The starting design was an 88-residue helical minibinder for an XRE family transcriptional regulator from Planctomycetota. All structures here are models, and every effect on binding is a prediction drawn from them.

Target: MQRHKDRRDRQMTPKRKDPDLSTYQGRCGLRLRTLRERKGITVEELADKLGVSYGAVYRWERGDADPPLRFFPQLATLFGLKSPRLILSAD

Starting design: QSLEEMLRELEGVERLLDQLPDKEDEEGQAIRRHVRVEIRRVRRALAGLPPDPEEEAAQAVPPGPVSDALVEVAEELAGFLEERLRRQ

The two are predicted to dock like this:
Amino acid sequence: MQRHKDRRDRQMTPKRKDPDLSTYQGRCGLRLRTLRERKGITVEELADKLGVSYGAVYRWERGDADPPLRFFPQLATLFGLKSPRLILSAD
Amino acid sequence: QSLEEMLRELEGVERLLDQLPDKEDEEGQAIRRHVRVEIRRVRRALAGLPPDPEEEAAQAVPPGPVSDALVEVAEELAGFLEERLRRQ
């Protein structure tokens, strides 16, 4: 956590900067980040491909918001998953 | 895909969730949460109403047009839930 001193990070007031792994939404957010990173896709690239803001992707990965269901087929394709449902779970 | 067809598919997923045992697991709860958001969006579109600002803020994205992708995922969730019902 040595990098929270980045000046852009200091201007925000969010109470949950990392996903809360005790909740399903937080675990899904971490899964989404992991899948994206495994493909070498940046937050900027994912946001651009989906037509959403960087902030939207950031909030999904922190568990602060859910990705809309309508994006699941595209997310599954980008992440190489066999089925859109697998965005929600490892299986 | 018409808005009416999309609504029927989404509502079908909700009906399958209602048939599961009383204790809905985290995955079922998540499916229901996602489906309810989309049902509200489609119902508002059918009524000619603008997107709900509170739902837009909660999703952290602007509302998009209703699309065939929504039917695709609804059909897959229905198949998943149907398989779970066979195993109960």

The binder's helix 2 ran past target Y24, D66 and L69, with binder E26, E27 and R33 forming salt bridges to target R27, R85 and D66, respectively. The end of helix 3 and the following loop lay against target A56, R59, W60 and P68. Helix 4 covered target L69, R70, P73 and S83 through R85. Each trial edited the parent sequence, meaning the best design so far.

## Trial 1

Changing L to D at position 70 and E to W at position 76, both in helix 4, made predicted affinity fall sharply. Binder L70 had packed against target L69 and R70, whereas aspartate only grazed R70. Tryptophan still touched target P84 but lost the hydrogen bond to S83. Either loss could have mattered, and the parent sequence stayed.

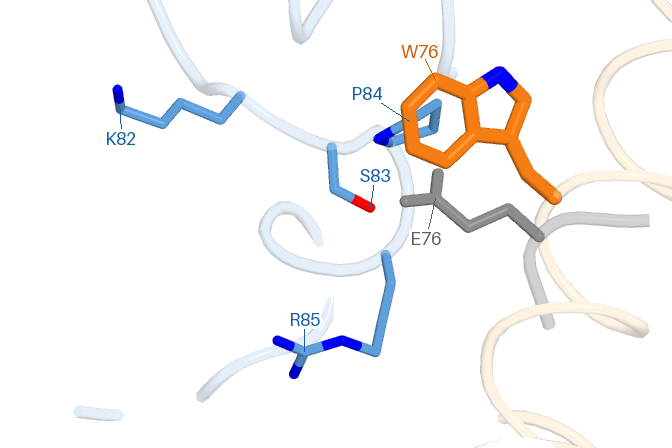
E to W at position 76 near target S83, P84 and R85, with the old side chain gray, the new one orange and target residues blue. Only one of the repeated predictions is pictured each time, with dashes for its possible hydrogen bonds; the text counts only contacts that most of the models share.

## Trial 2

With E to Y at position 26 and F to L at position 80, the design underperformed badly in silico and was dropped. Binder E26 had paired with target R27, and binder F80 had rested on target R85. The edits removed a charge and an aromatic ring, but no reliable pose emerged to show which mattered.

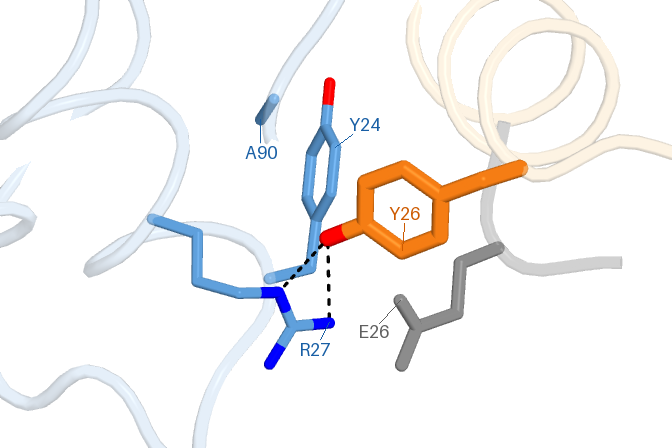
E to Y at position 26, with target Y24 and R27.

## Trial 3

A to V at position 58 and P to L at position 62 left predicted affinity about level. The pose shifted: binder V58 reached target V52, while loop position 62 lost its backbone hydrogen bond to target R70. Gains and losses may have cancelled, and the parent sequence remained.

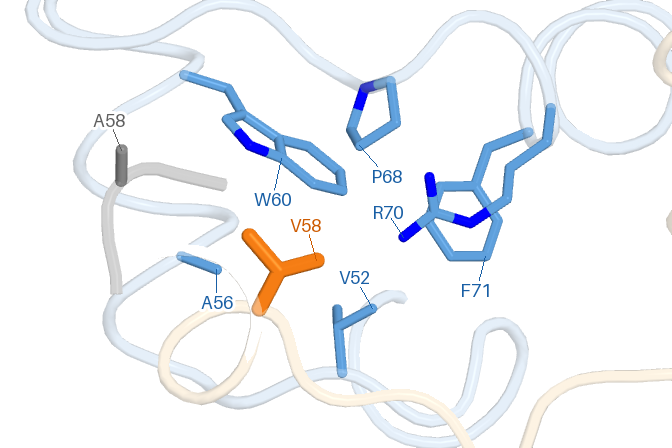
A to V at position 58 near target V52 and W60, with the old binder laid onto the new pose.

## Trial 4

G to R at position 64, L to T at position 70 and F to Y at position 80 made little difference in silico and were not kept. In a shifted pose, binder R64 and T70 only brushed target R70. Tyrosine preserved the aromatic packing on target R85.

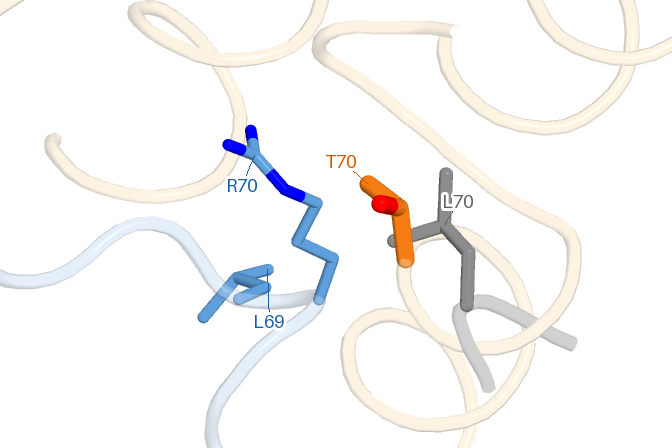
L to T at position 70, with target L69 and R70.

## Trial 5

Q to Y at position 59 and L to Y at position 77 made the design less likely to bind, by the model, so it was discarded. Binder Y59 spread across target D66, P67 and P68, but binder Y77 largely lost leucine's contact with target R85. Extra packing at one site apparently did not offset losses elsewhere.

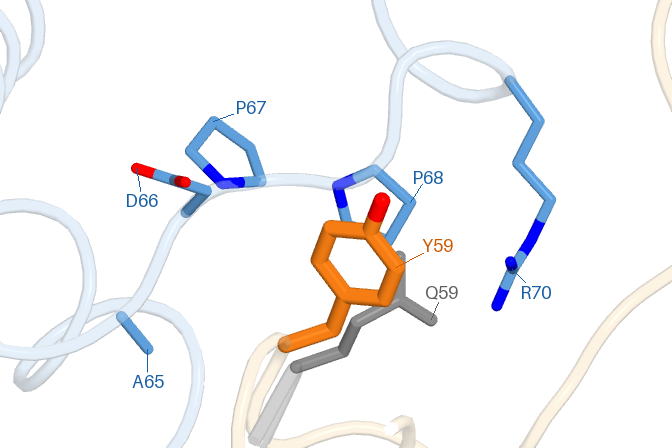
Q to Y at position 59, with target D66, P67 and P68.

## Trial 6

Predicted affinity fell with A to F at position 30 and A to L at position 69, leaving the parent sequence in place. Binder F30 extended beyond target Y24 to C28, D66 and L88, and binder L69 settled on target P73. Although binder Q59 lost its backbone bond to target W60, the contacts offered no clear explanation.

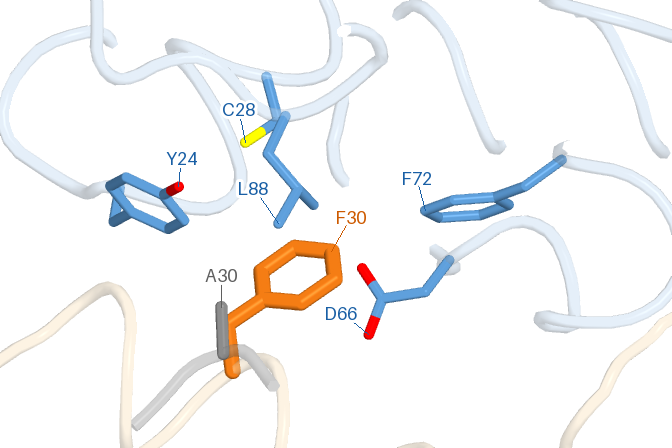
A to F at position 30, with target Y24, C28, D66 and L88.

## Trial 7

P to W at position 65, L to V at position 70 and E to Y at position 76 underperformed by a wide margin in silico and were set aside. The model could not place this binder confidently. As in trial 1, the glutamate that bonded to target S83 was gone, making it a suspect.

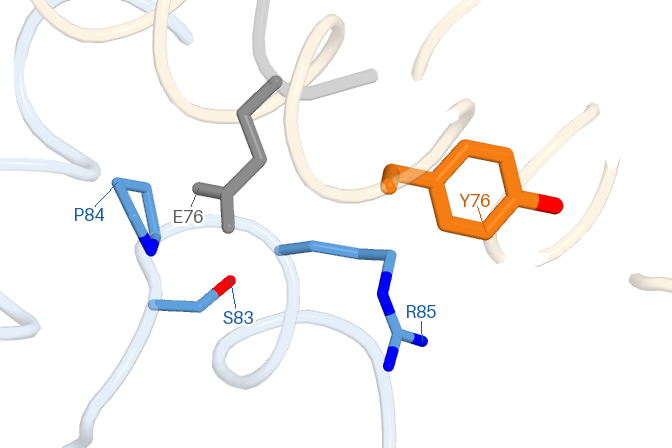
E to Y at position 76 near target S83, P84 and R85, with the variant laid onto the earlier pose.

## Trial 8

H to R at position 34 and A to V at position 60 lowered predicted affinity steeply, and neither was retained. Arginine kept histidine's packing and added a salt bridge to target D66. Valine, however, lost alanine's contacts with target A56 and R59, suggesting that a branched side chain might fit poorly in this loop.

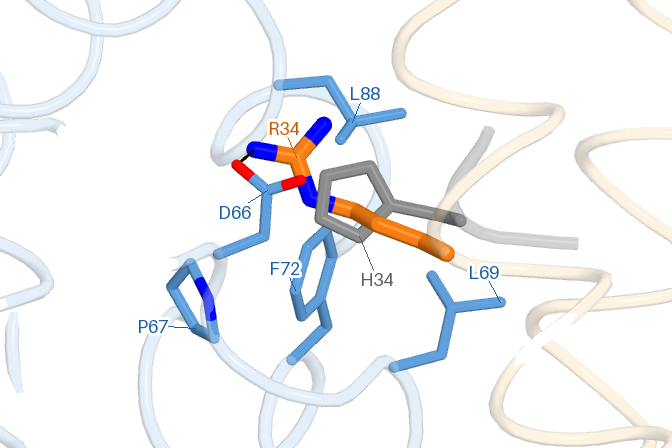
H to R at position 34, with target D66, L69 and F72.

## Trial 9

After H to N at position 34, A to Y at position 58 and L to M at position 70, the design was about as likely to bind, by the model. Asparagine hydrogen-bonded to target D66, tyrosine hardly touched the target, and methionine reproduced leucine's packing. Binder Q59 lost contact with target W60 and P68, perhaps offsetting any gain. The parent sequence stood.

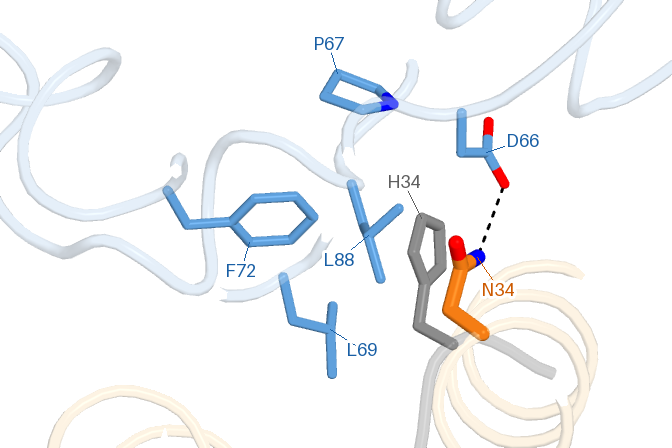
H to N at position 34, with target D66, L69 and L88.

## Trial 10

A to T at position 60 with E to L at position 76 left the design far less likely to bind, by the model, and it was abandoned. There was no dependable pose. Both edits echoed earlier setbacks: branching beside target A56 and R59, and removal of the hydrogen-bond partner for target S83.

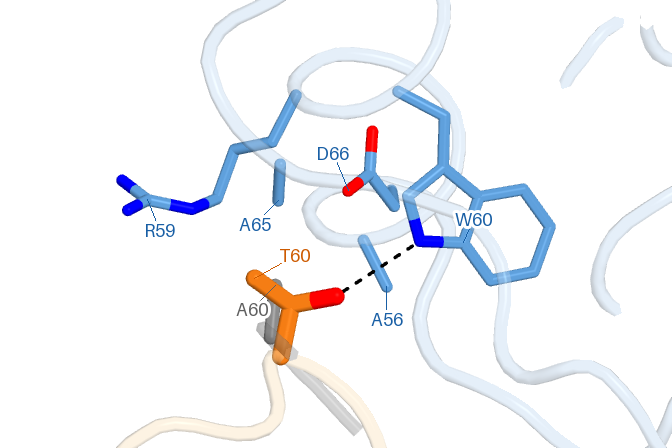
A to T at position 60, with target A56, R59 and W60.

## Trial 11

Predicted affinity dropped heavily with E to Q at position 38 and A to W at position 69, so the parent sequence stayed. Binder E38 had bonded to the backbone of target L69, and binder A69 had sat near target R70 and P73. Tryptophan may have crowded that spot, but the pose was too uncertain to tell.

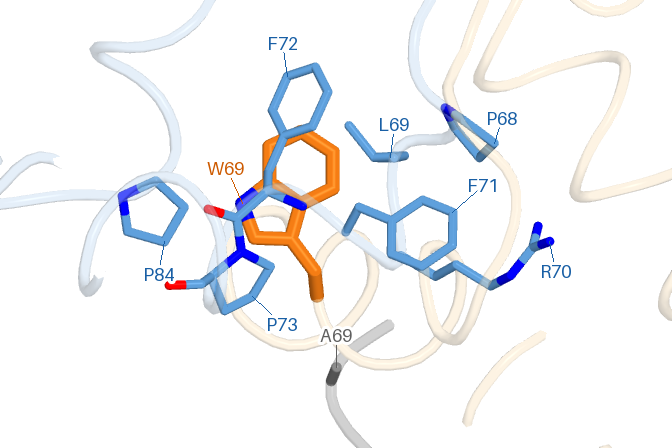
A to W at position 69 near target R70 and P73, with the variant laid onto the earlier pose.

## Trial 12

With H to M at position 34 and A to G at position 60, the design outperformed the parent sequence in silico and replaced it. Flexible, nonpolar methionine kept target D66 and L69 and traded F72 for L88, which binder I31 now also touched. Glycine formed a backbone-to-backbone hydrogen bond with target S53, perhaps because lacking a side chain allowed a closer approach. Either edit could have supplied the gain.

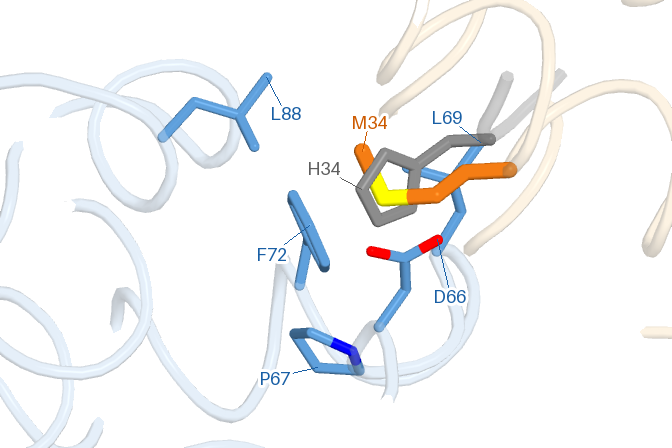
H to M at position 34, with target D66, L69, F72 and L88.

## Trial 13

I to E at position 31, R to Q at position 33 and F to H at position 80 caused a large fall in predicted affinity and were discarded. Histidine still packed on target R85. The likelier costs lay in helix 2, where glutamate gave up the hydrophobic contact with target L88 and glutamine lost the salt bridge to target D66.

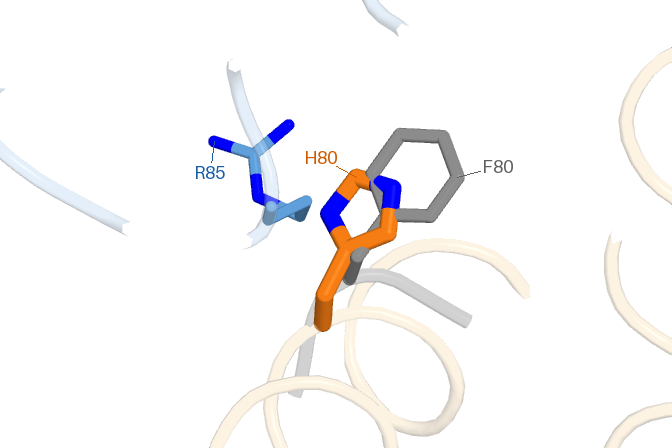
F to H at position 80, with target R85.

## Trial 14

A to S at position 30 and E to R at position 76 severely underperformed in silico and were dropped. No trustworthy pose was found. Serine added polarity where alanine had packed on target Y24, and arginine reversed a charge near target R85, possibly causing repulsion.

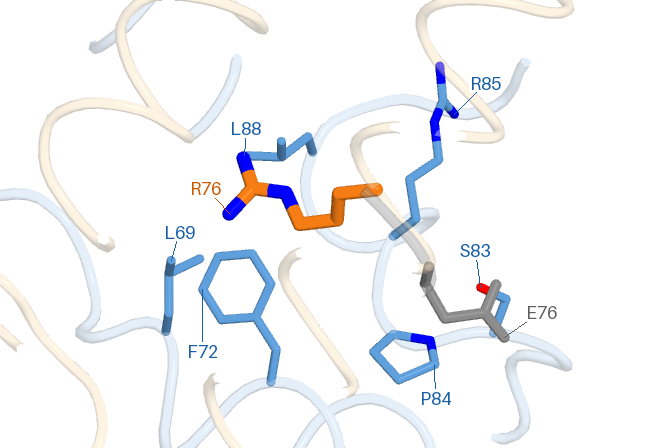
E to R at position 76 near target S83 and R85, with the variant laid onto the earlier pose.

## Trial 15

Predicted affinity held roughly steady with A to E at position 58 and A to F at position 69. Glutamate found no lasting partner, and phenylalanine packed on target P73 as alanine had, so this position could accommodate a ring. The parent sequence was unchanged.

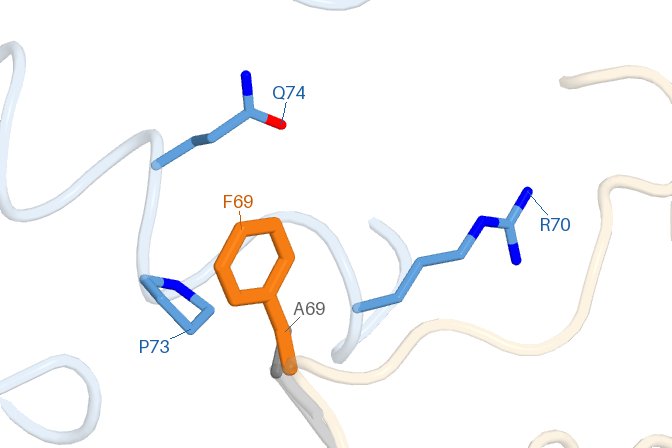
A to F at position 69, with target R70, P73 and Q74.

## Trial 16

Q to E at position 59 and L to A at position 70 raised predicted affinity, giving a new parent sequence. Binder position 59, previously in only faint contact, now hydrogen-bonded through its backbone to target R59, whose positive charge may also suit glutamate. Alanine retained target R70 but lost L69, while binder V73 regained target P73. Leucine's bulk was evidently dispensable here.

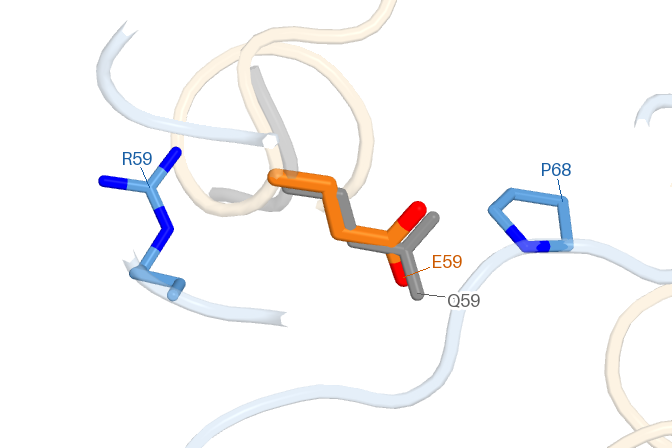
Q to E at position 59, with target R59 and P68.

## Trial 17

V to R at position 37, E to N at position 38 and A to E at position 58 made the design more likely to bind, by the model, and it became the parent sequence. Arginine formed a salt bridge to target D66, which valine had not reached. Binder E58 bonded backbone to backbone with the same residue, and binder E59 engaged target W60 and P68. These gains apparently outweighed losing the salt bridge from position 38 to target R70 and the bond from binder G60 to target S53.

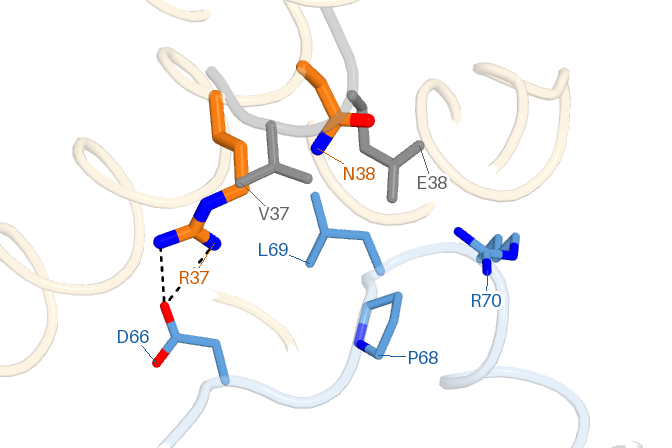
E to N at position 38 and V to R at position 37, with target D66, L69 and R70.

## Trial 18

R to K at position 37 and A to L at position 74 sent predicted affinity down sharply and were not kept. Leucine packed on target L69, but lysine failed to hold target D66, as did binder M34 and E58. Arginine's longer reach and broad guanidinium group may suit this aspartate better.

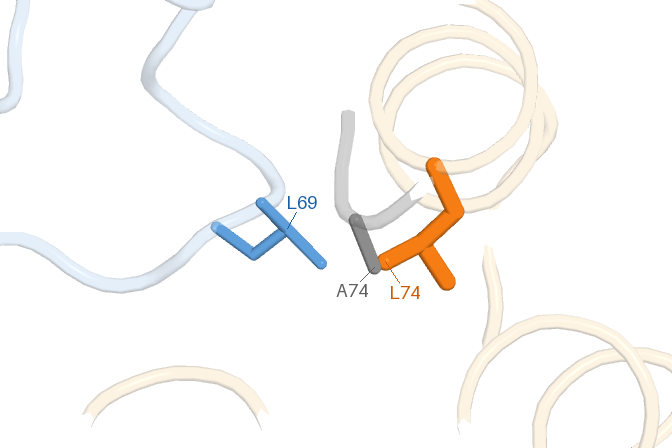
A to L at position 74, with target L69.

## Trial 19

G to A at position 64 and A to P at position 70 underperformed in silico, so the parent sequence stayed. Alanine gained packing on target R70, while proline lost the contact that position 70 had recovered with target L69. Binder R37 and E58 also released target D66. Proline, lacking a backbone NH, may have disturbed helix 4.

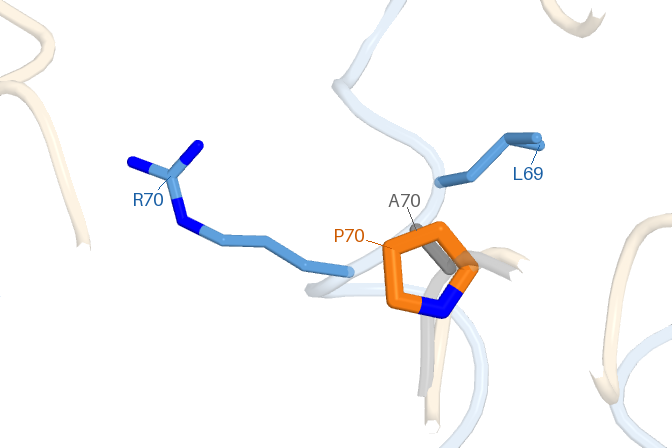
A to P at position 70, with target L69 and R70.

## What the target wants

The best design came from trial 17 and carried the edits of trials 12, 16 and 17. It far outperformed the start in silico, with a confidently modeled interface.

Final design: QSLEEMLRELEGVERLLDQLPDKEDEEGQAIRRMVRRNIRRVRRALAGLPPDPEEEAEEGVPPGPVSDAAVEVAEELAGFLEERLRRQ

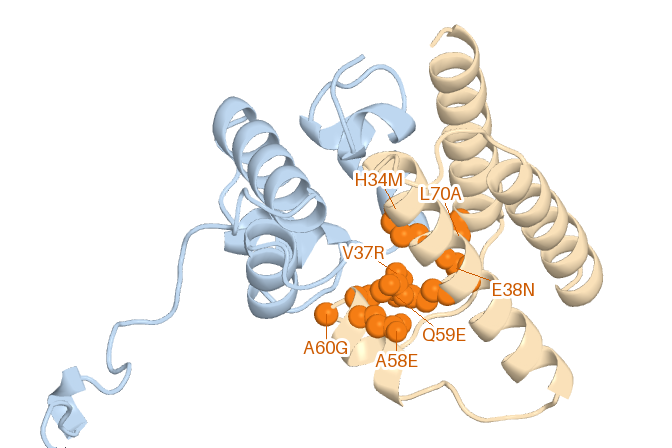
The whole final complex, with the target pale blue, the binder pale orange and side chains that differ from the start as orange spheres.

Edits always came in groups, so preferences at single positions remain inferences. The predictions favor surrounding target D66 with binder R33, R37 and the backbone of E58, while binder E59 meets target W60 and P68. They favor nonpolar side chains over target L69, F72, P73 and L88, supplied by binder M34, A70, V73 and L77. At the edges, they favor glutamate at binder position 26 for target R27, alanine at 30 against target Y24, and an aromatic ring at 80 on target R85. Binder position 76 appears to need its glutamate for target S83, since every variant replacing it fared far worse in the model.

The predictions argue against branched side chains at binder position 60, where glycine was carried forward, and against lysine at 37, proline at 70 or a charge at 31. Added bulk often made new contacts without raising predicted affinity.